Researcher: A protein surface mixes oily groups with polar and charged ones, and a binder must cover the former without leaving the latter short of partners. How does an 83-residue minibinder manage that against an HTH araC/xylS-type domain-containing protein from Bacteroidota?

The target sequence is: MNKHISDQLRYLTIGASDEDWGIVVTTIGYQFIPPKSQYPLSCHPENYNFKPQTGRILNEYQLVYITKGSGYFSSQSCKMQKINAGTMILLFPGEWHSYYPDKETGWDEYWVGFRGIHIDKRVEKRFFTKEEPLHKIGLSATIVGLYEDVLKFASQEKSGYQQMISSIVLHILGTVYYKKKNSSFTNTYVVDKINEARILMKEQIENPMSPEEIASQLGLGYSWFRRMFKEYTGVSPAQYQLQQKLLRAKELLTGSNLNISEIAYNLKFENAGQFSTFFKKKEGVTPSEFRERAH

The starting binder is: SDEISEEVFEEIKEYLEKIGVDVSKHEESLRDKDDVEYFLMMLSGKLSKKLSDEKLEELYDFFEEKLGEKFGDDLRDFYEASR

Structure prediction before any mutation:
Amino acid sequence: MNKHISDQLRYLTIGASDEDWGIVVTTIGYQFIPPKSQYPLSCHPENYNFKPQTGRILNEYQLVYITKGSGYFSSQSCKMQKINAGTMILLFPGEWHSYYPDKETGWDEYWVGFRGIHIDKRVEKRFFTKEEPLHKIGLSATIVGLYEDVLKFASQEKSGYQQMISSIVLHILGTVYYKKKNSSFTNTYVVDKINEARILMKEQIENPMSPEEIASQLGLGYSWFRRMFKEYTGVSPAQYQLQQKLLRAKELLTGSNLNISEIAYNLKFENAGQFSTFFKKKEGVTPSEFRERAH
Amino acid sequence: SDEISEEVFEEIKEYLEKIGVDVSKHEESLRDKDDVEYFLMMLSGKLSKKLSDEKLEELYDFFEEKLGEKFGDDLRDFYEASR
Repeated sequence: MNKHISDQLRYLTIGASDEDWGIVVTTIGYQFIPPKSQYPLSCHPENYNFKPQTGRILNEYQLVYITKGSGYFSSQSCKMQKINAGTMILLFPGEWHSYYPDKETGWDEYWVGFRGIHIDKRVEKRFFTKEEPLHKIGLSATIVGLYEDVLKFASQEKSGYQQMISSIVLHILGTVYYKKKNSSFTNTYVVDKINEARILMKEQIENPMSPEEIASQLGLGYSWFRRMFKEYTGVSPAQYQLQQKLLRAKELLTGSNLNISEIAYNLKFENAGQFSTFFKKKEGVTPSEFRERAH
Repeated sequence: SDEISEEVFEEIKEYLEKIGVDVSKHEESLRDKDDVEYFLMMLSGKLSKKLSDEKLEELYDFFEEKLGEKFGDDLRDFYEASR
């Protein structure tokens, strides 16, 4: 597609107020690497240059998107693997890594370098991990468009461009995360089973099956079910059931004449005291206070 | 949302069995703090009637030590509401 890509390389200026935003973009680029060519191309500043045989360590994150061809990736936490077009590589600060195109195919690569506390927090909370740096997200014109938008805003350098392009980086990260959660035939089976479980839980709020019984009814081992349910929904099956009880409690408080003890009984709490403690912990107010506000 | 180490899991299992709770069909529900919280909620009526005030204090202290101060405080608040 593009034969002259070295001019699509930018190392960006970061002002003091940009740091306060919580994400800053340090570099953005695109390179076409033909078959049987040298890698990396010698147009990079010294601190971003590296030799594939020795690798490098950066003080920033990078999202490297391979859109054509194939090659290889390895890191401190990830054994060498062959990678193909449609792969997004997430590089971590302080993490040794190396990657290069296959000599027979070459490859097309987009990259964006970034850092900041908002990204550090997401890594701390394990939305992204060093042990899973490779994401097979497929070829996406939308993602390519996002990289091209970063290049465009970076070339214009209008006031506020750092905030704009850092938001685009977060969009790319969100897209990677979303596609990870929802892609593959295995994920379709898992998603269907998790949704079946959620339907059972919603239907059985007042006579709940245990999470173990739900897994059994769906033909699943509980340990696997619990992990997949938590991975897909963000909470354990037990916590999801508690959230459904809370929702049902609010419906009964605002839409019925049942007293607090009757609601507690219908939801299988031992008594009104237990129910009230649970409700206040989750809502910040007692059931009676909640009902009064709705009045 | 913290997973419980194998060492702490075994200690919780042993403690619950010592006070008369059969955990044989619920072991996987004892692998995460959130699941342990739910399990203990479901037992609150039985344990509040079965255990003396002194034994209930030991229960809260045990879970505070193994799963943290907030966990123990929340457990106490929940159990004492049933008394």

Modeller: Every structure and outcome here is computed from models of the complex, and none is measured. The starting binder has no reliable placement on the target. Each mutant is compared with the best design so far.

Researcher: What does Met42→Gln do in the binder's helix 2?

Modeller: It is predicted to be beneficial and is carried forward. The binder now finds a pose, with Gln42 just grazing target Lys245. A polar amide may suit this exposed edge better than methionine, but so faint a contact hardly explains the gain.

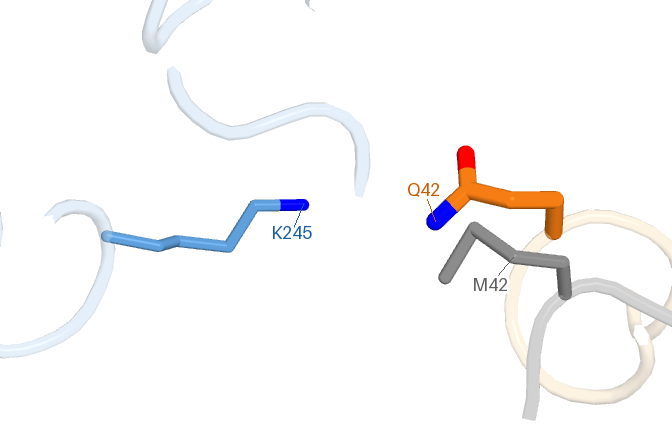
Met42→Gln near target Lys245, with the old side chain gray, the new one orange and target residues blue. Only one of the repeated predictions is pictured each time, with dashes for its possible hydrogen bonds; the description keeps to bonds found in a majority of the models.

Researcher: And Asp35→Leu, in the same helix?

Modeller: The prediction is deleterious. Asp35 hydrogen-bonds to target Tyr222 and forms a salt bridge with Arg226. Leucine can do neither, and the pose becomes uncertain. Either the lost pairing or the larger oily group could be responsible.

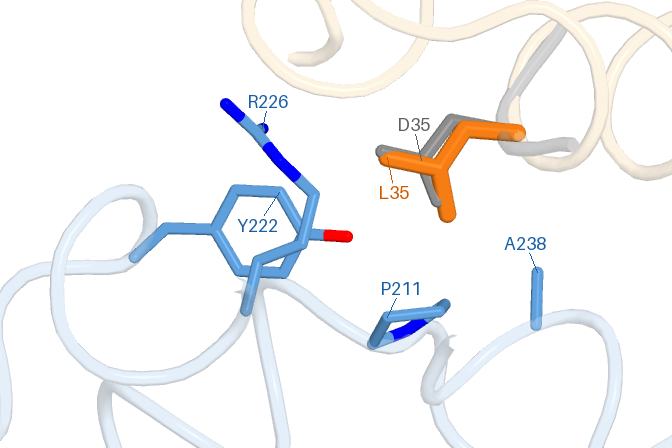
Asp35→Leu, overlaid on the earlier pose, with target Pro211, Tyr222, Arg226 and Ala238.

Researcher: What about Leu43→Gln with Asp73→Glu?

Modeller: The pair is predicted to be neutral and is not kept. These positions, in helices 2 and 4, make no lasting target contact before or after.

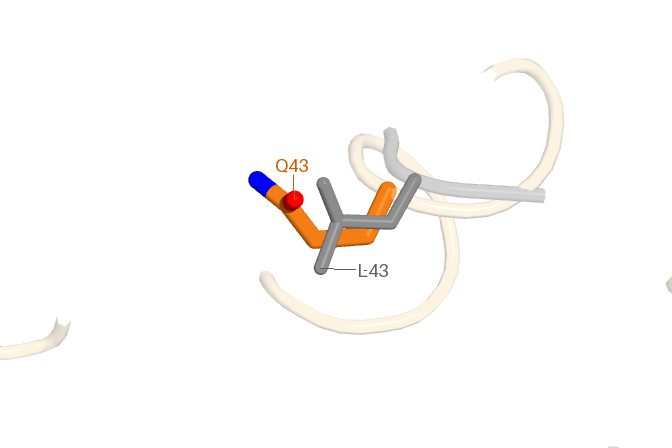
Leu43→Gln, with no target residue close enough to draw.

Researcher: How does Lys18→Ser fare in helix 1?

Modeller: It too is predicted to be neutral, so Lys18 stays. Neither side chain engages the target. A backbone hydrogen bond appears between binder Glu28 and target Arg226, without evident benefit.

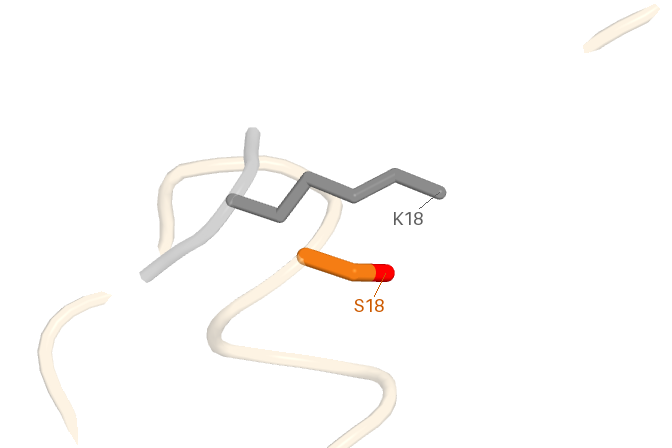
Lys18→Ser, with no target residue within drawing range.

Researcher: Suppose helix 2 takes Glu37→Leu and Gly45→Asp.

Modeller: That is predicted to be strongly deleterious. Glu37 lightly brushes target Leu242, and Gly45 does the same to Glu270, while the mutant has no dependable pose. Aspartate may crowd or repel Glu270, though its effect cannot be separated from the leucine's.

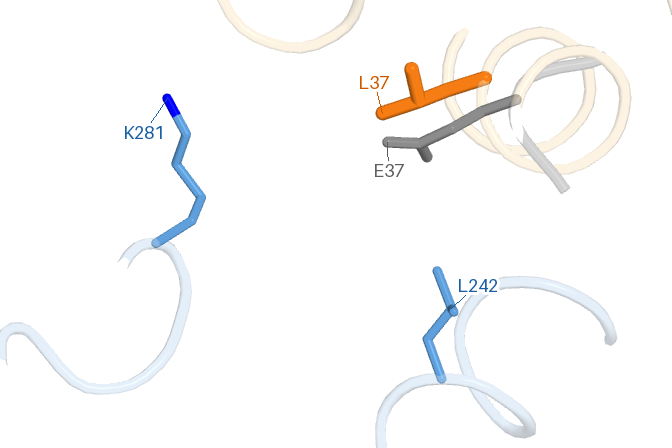
Glu37→Leu with target Leu242 and Lys281.

Researcher: What happens with Ser82→Arg, at the end of helix 4?

Modeller: A deleterious effect is predicted. Ser82 nestles against target Glu270 and Gln274 and makes a backbone hydrogen bond to Asn271. Arginine retains only contact with Asn271, though binder Ala81 now meets Gly273. No salt bridge to Glu270 forms, which suggests that fit matters more here than charge.

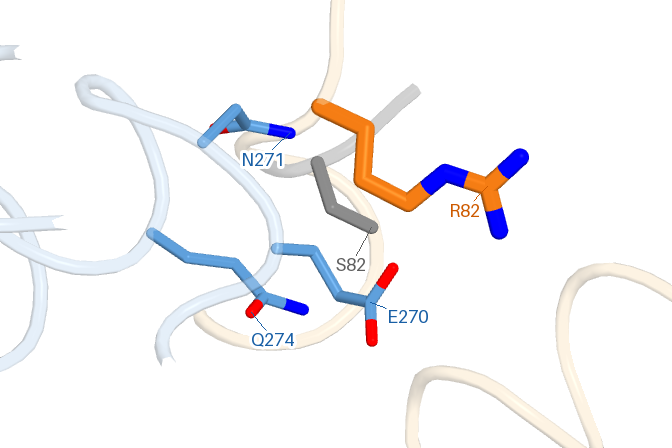
Ser82→Arg with target Glu270, Asn271 and Gln274.

Researcher: And Tyr38→Met in helix 2?

Modeller: Methionine is predicted to be deleterious. Tyr38 lies against target Pro211, Ala238, Gln241 and Leu242, and the mutant cannot be placed with confidence. This largely nonpolar patch probably suits a broad, rigid ring better than a slim, flexible chain.

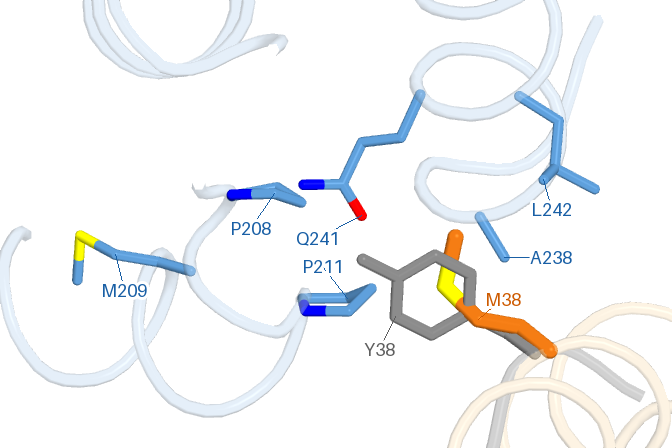
Tyr38→Met with target Pro208, Met209, Pro211, Ala238, Gln241 and Leu242.

Researcher: What of Arg31→Glu, in the loop before helix 2?

Modeller: The reversal is predicted to be deleterious. Arg31 only skims target Arg226, so glutamate might seem the better partner, yet the pose becomes unreliable. The contacts do not explain why.

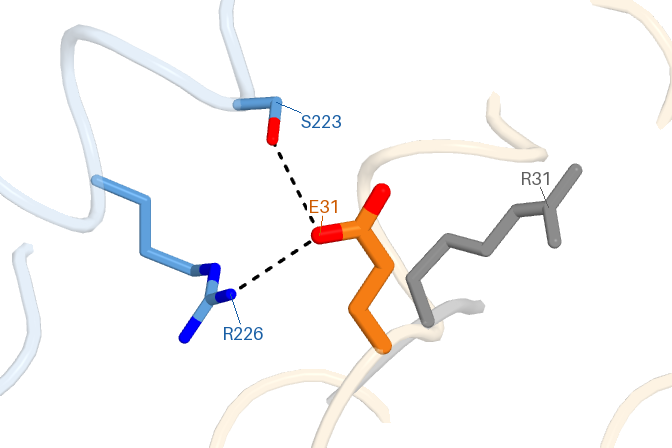
Arg31→Glu with target Ser223 and Arg226.

Researcher: How do Lys25→Gln and Phe78→Arg do together?

Modeller: They are predicted to be highly deleterious. Lys25, in the loop, hardly reaches target Glu212, whereas Phe78, in helix 4, rests against Phe269, Gln274 and Phe278. No clear pose survives. Putting a charge among aromatic rings is the likelier cause, although neither mutation is seen alone.

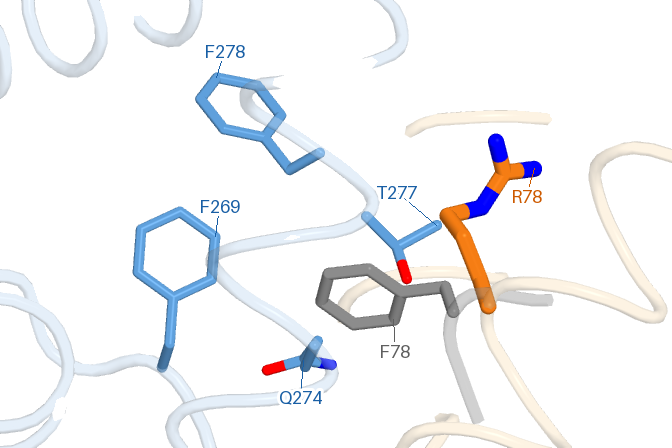
Phe78→Arg with target Phe269, Gln274, Thr277 and Phe278.

Researcher: What about Asp35→Ala with Tyr38→Trp?

Modeller: This mutant is predicted to be strongly beneficial and becomes the best design so far. Trp38 keeps the tyrosine's partners and extends to target Pro208, Met209 and Ser210. Ala35 gives up the aspartate's polar bonds and only grazes Tyr222 and Ala238. Elsewhere, binder Asp32 gains a hydrogen bond to Tyr222 and Ala81 a backbone one to Asn271, while Glu28 loses its bond to Ser223.

The larger ring plausibly covers more of the patch, and alanine may leave room that leucine would not. Neither mutation can take sole credit, but the salt bridge at position 35 is evidently dispensable in this combination.

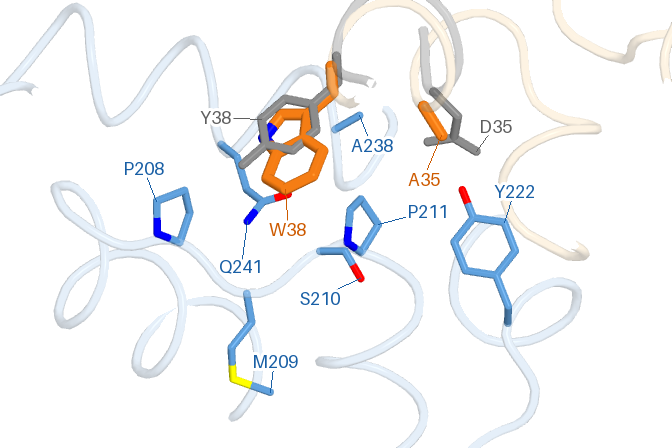
Tyr38→Trp and Asp35→Ala with target Pro208, Met209, Ser210, Pro211, Tyr222, Ala238 and Gln241.

Researcher: From there, what do Glu27→Gln and Asp34→Ile do?

Modeller: The predicted effect is severely deleterious. Asp34, in helix 2, hydrogen-bonds to target Ser236 and Gln239, whereas isoleucine merely leans on Ala238 and Gln239. Binder Asp32 also loses its bond to Tyr222, and Trp38 slips off Met209 and Ser210.

In the loop, Gln27 turns a faint contact with target Glu212 into a backbone hydrogen bond, and binder Glu3 pairs with Arg226, but such gains do not compensate. Asp34 may help hold its helix in position, though the two mutations are confounded.

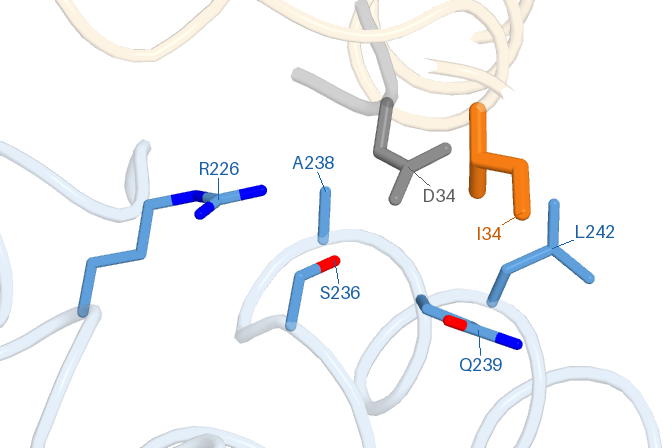
Asp34→Ile with target Arg226, Ser236, Ala238, Gln239 and Leu242.

Researcher: And Ser29→Ile alongside Ser82→His?

Modeller: Together they are predicted to be deleterious. Ser29, in the loop, bonds to target Glu212 through both side chain and backbone, while isoleucine simply lies against Pro211, Glu212 and Tyr222. His82 only brushes Asn271, and binder Phe78 and Ala81 lose their backbone bonds to Gln274 and Asn271. Both sites lose hydrogen bonds, so either could be at fault.

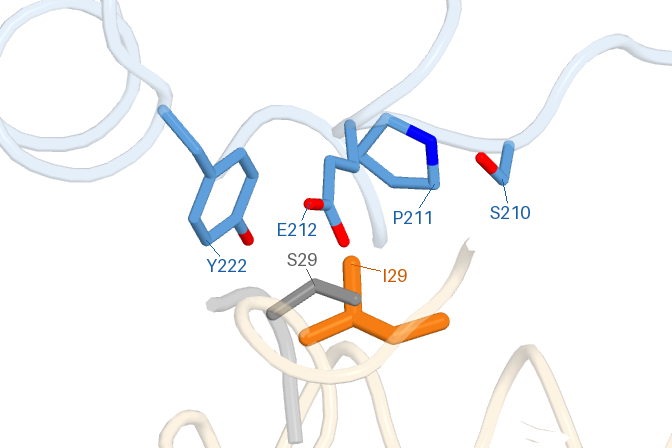
Ser29→Ile with target Ser210, Pro211, Glu212 and Tyr222.

Researcher: What if helix 4 ends with Ala81→Tyr and Ser82→Ala?

Modeller: That is predicted to be deleterious. Tyr81 keeps the backbone bond to target Asn271 and contact with Gln274, adding Gly273 and Thr277. Ala82 still meets Glu270 but loses Asn271 and Gln274. Smallness alone may not be enough at position 82, or the tyrosine may displace its neighbour.

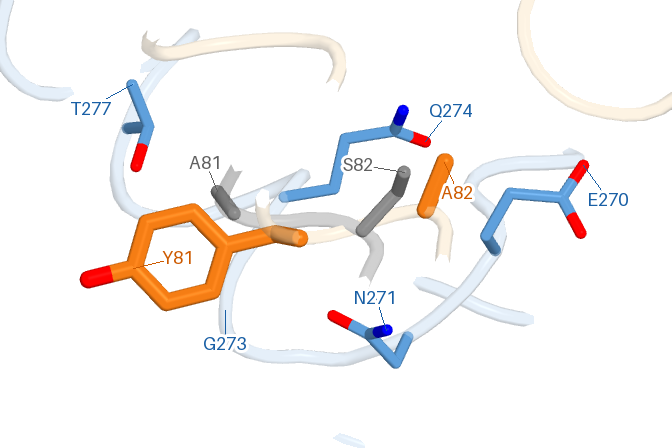
Ala81→Tyr and Ser82→Ala with target Glu270, Asn271, Gly273, Gln274 and Thr277.

Researcher: How about His26→Asn in the loop?

Modeller: Asparagine is predicted to be deleterious. His26 sits at the fringe of target Ser210 and Glu212, while Asn26 hydrogen-bonds to Ser210. A new bond does not guarantee improvement, and the contacts leave this result unexplained.

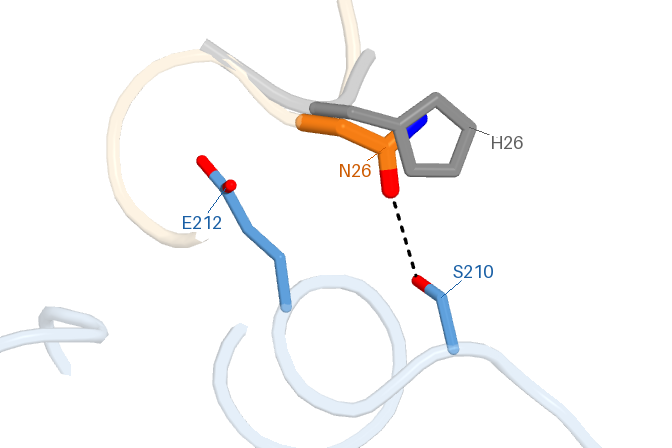
His26→Asn with target Ser210 and Glu212.

Researcher: What comes of Asp32→Gly with Asp74→Tyr?

Modeller: The combination is predicted to be deleterious. Asp32, in the loop, bonds to target Tyr222 and pairs with Arg226, whereas glycine makes no stable contact. In helix 4, Tyr74 lies along Thr277 and Lys281 but forfeits the aspartate's salt bridge to that lysine.

Binder Asp77 also loses its bridge to Lys281, Asp34 and Ser82 lose bonds to Gln239 and Asn271, and Glu28 approaches the like-charged Glu212. Weaker charge pairing is a reasonable explanation, without singling out either mutation.

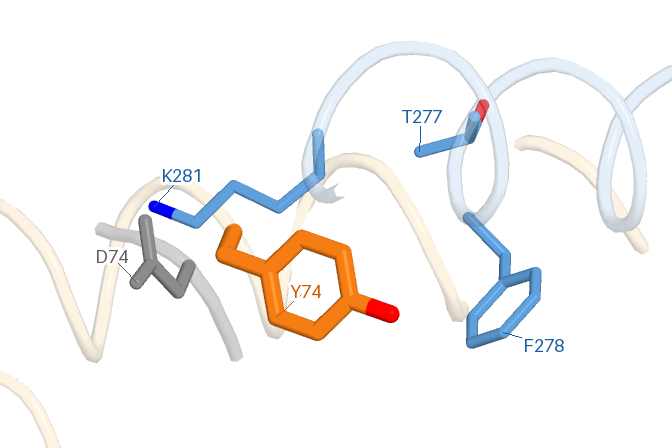
Asp74→Tyr with target Thr277, Phe278 and Lys281.

Researcher: And Gln42→Arg with Ser82→Pro?

Modeller: A large deleterious effect is predicted. Gln42 just reaches target Pro208, while arginine presses against it and hydrogen-bonds to Asn207. Pro82, however, makes only glancing contacts and lacks the serine's backbone bond to Asn271. Binder Ala81 loses its bond to Asn271 too, and Asp77 its bridge to Lys281. Proline has no backbone NH and may distort the helix end, though the arginine could contribute.

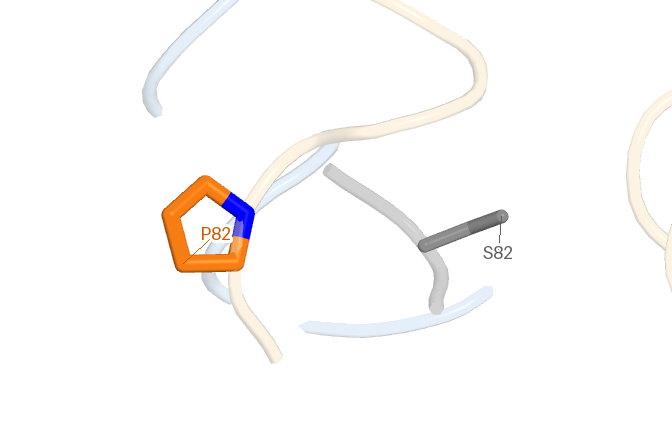
Ser82→Pro, with the old binder overlaid on the new pose and no target residue close enough to draw.

Researcher: Which design is best overall?

Modeller: The one carrying Met42→Gln, Asp35→Ala and Tyr38→Trp. It is predicted to be far better than the start, with a confidently modelled interface.

Its sequence is: SDEISEEVFEEIKEYLEKIGVDVSKHEESLRDKDAVEWFLMQLSGKLSKKLSDEKLEELYDFFEEKLGEKFGDDLRDFYEASR

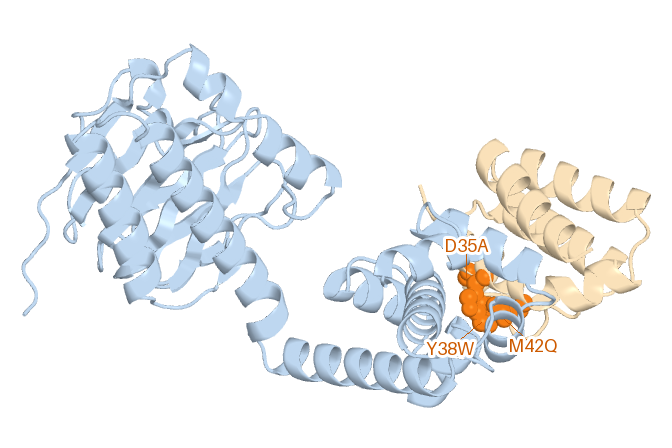
The whole final complex, with the target pale blue, the binder pale orange and side chains that differ from the start as orange spheres.

Researcher: So what does this target want from a binder?

Modeller: The predictions favor two aromatic anchors. Binder Trp38 covers the target patch around Pro211, Ala238 and Leu242, with a small Ala35 nearby. Binder Phe78 meets target Phe269 and Phe278, while Met41 spans Leu242 and Phe278.

Around these, they favor short polar and acidic side chains. Binder Ser29 bonds to target Glu212, Asp34 to Ser236 and Gln239, and Ser44 to Gln274. Binder Asp32 and Asp2 pair with target Arg226, Asp2 also with Lys230, and Asp74 and Asp77 with Lys281. Ser82 fits beside target Asn271, and every mutant replacing it fares worse. At the edge, Gln42 is preferred to methionine.

The predictions argue against a flexible chain at binder position 38, leucine at 35, glutamate at 31, asparagine at 26 and arginine at 82. Less certainly, because those mutations come in pairs, they discourage a charge at 78 and trading the polar rim's hydrogen bonds and salt bridges for nonpolar contact.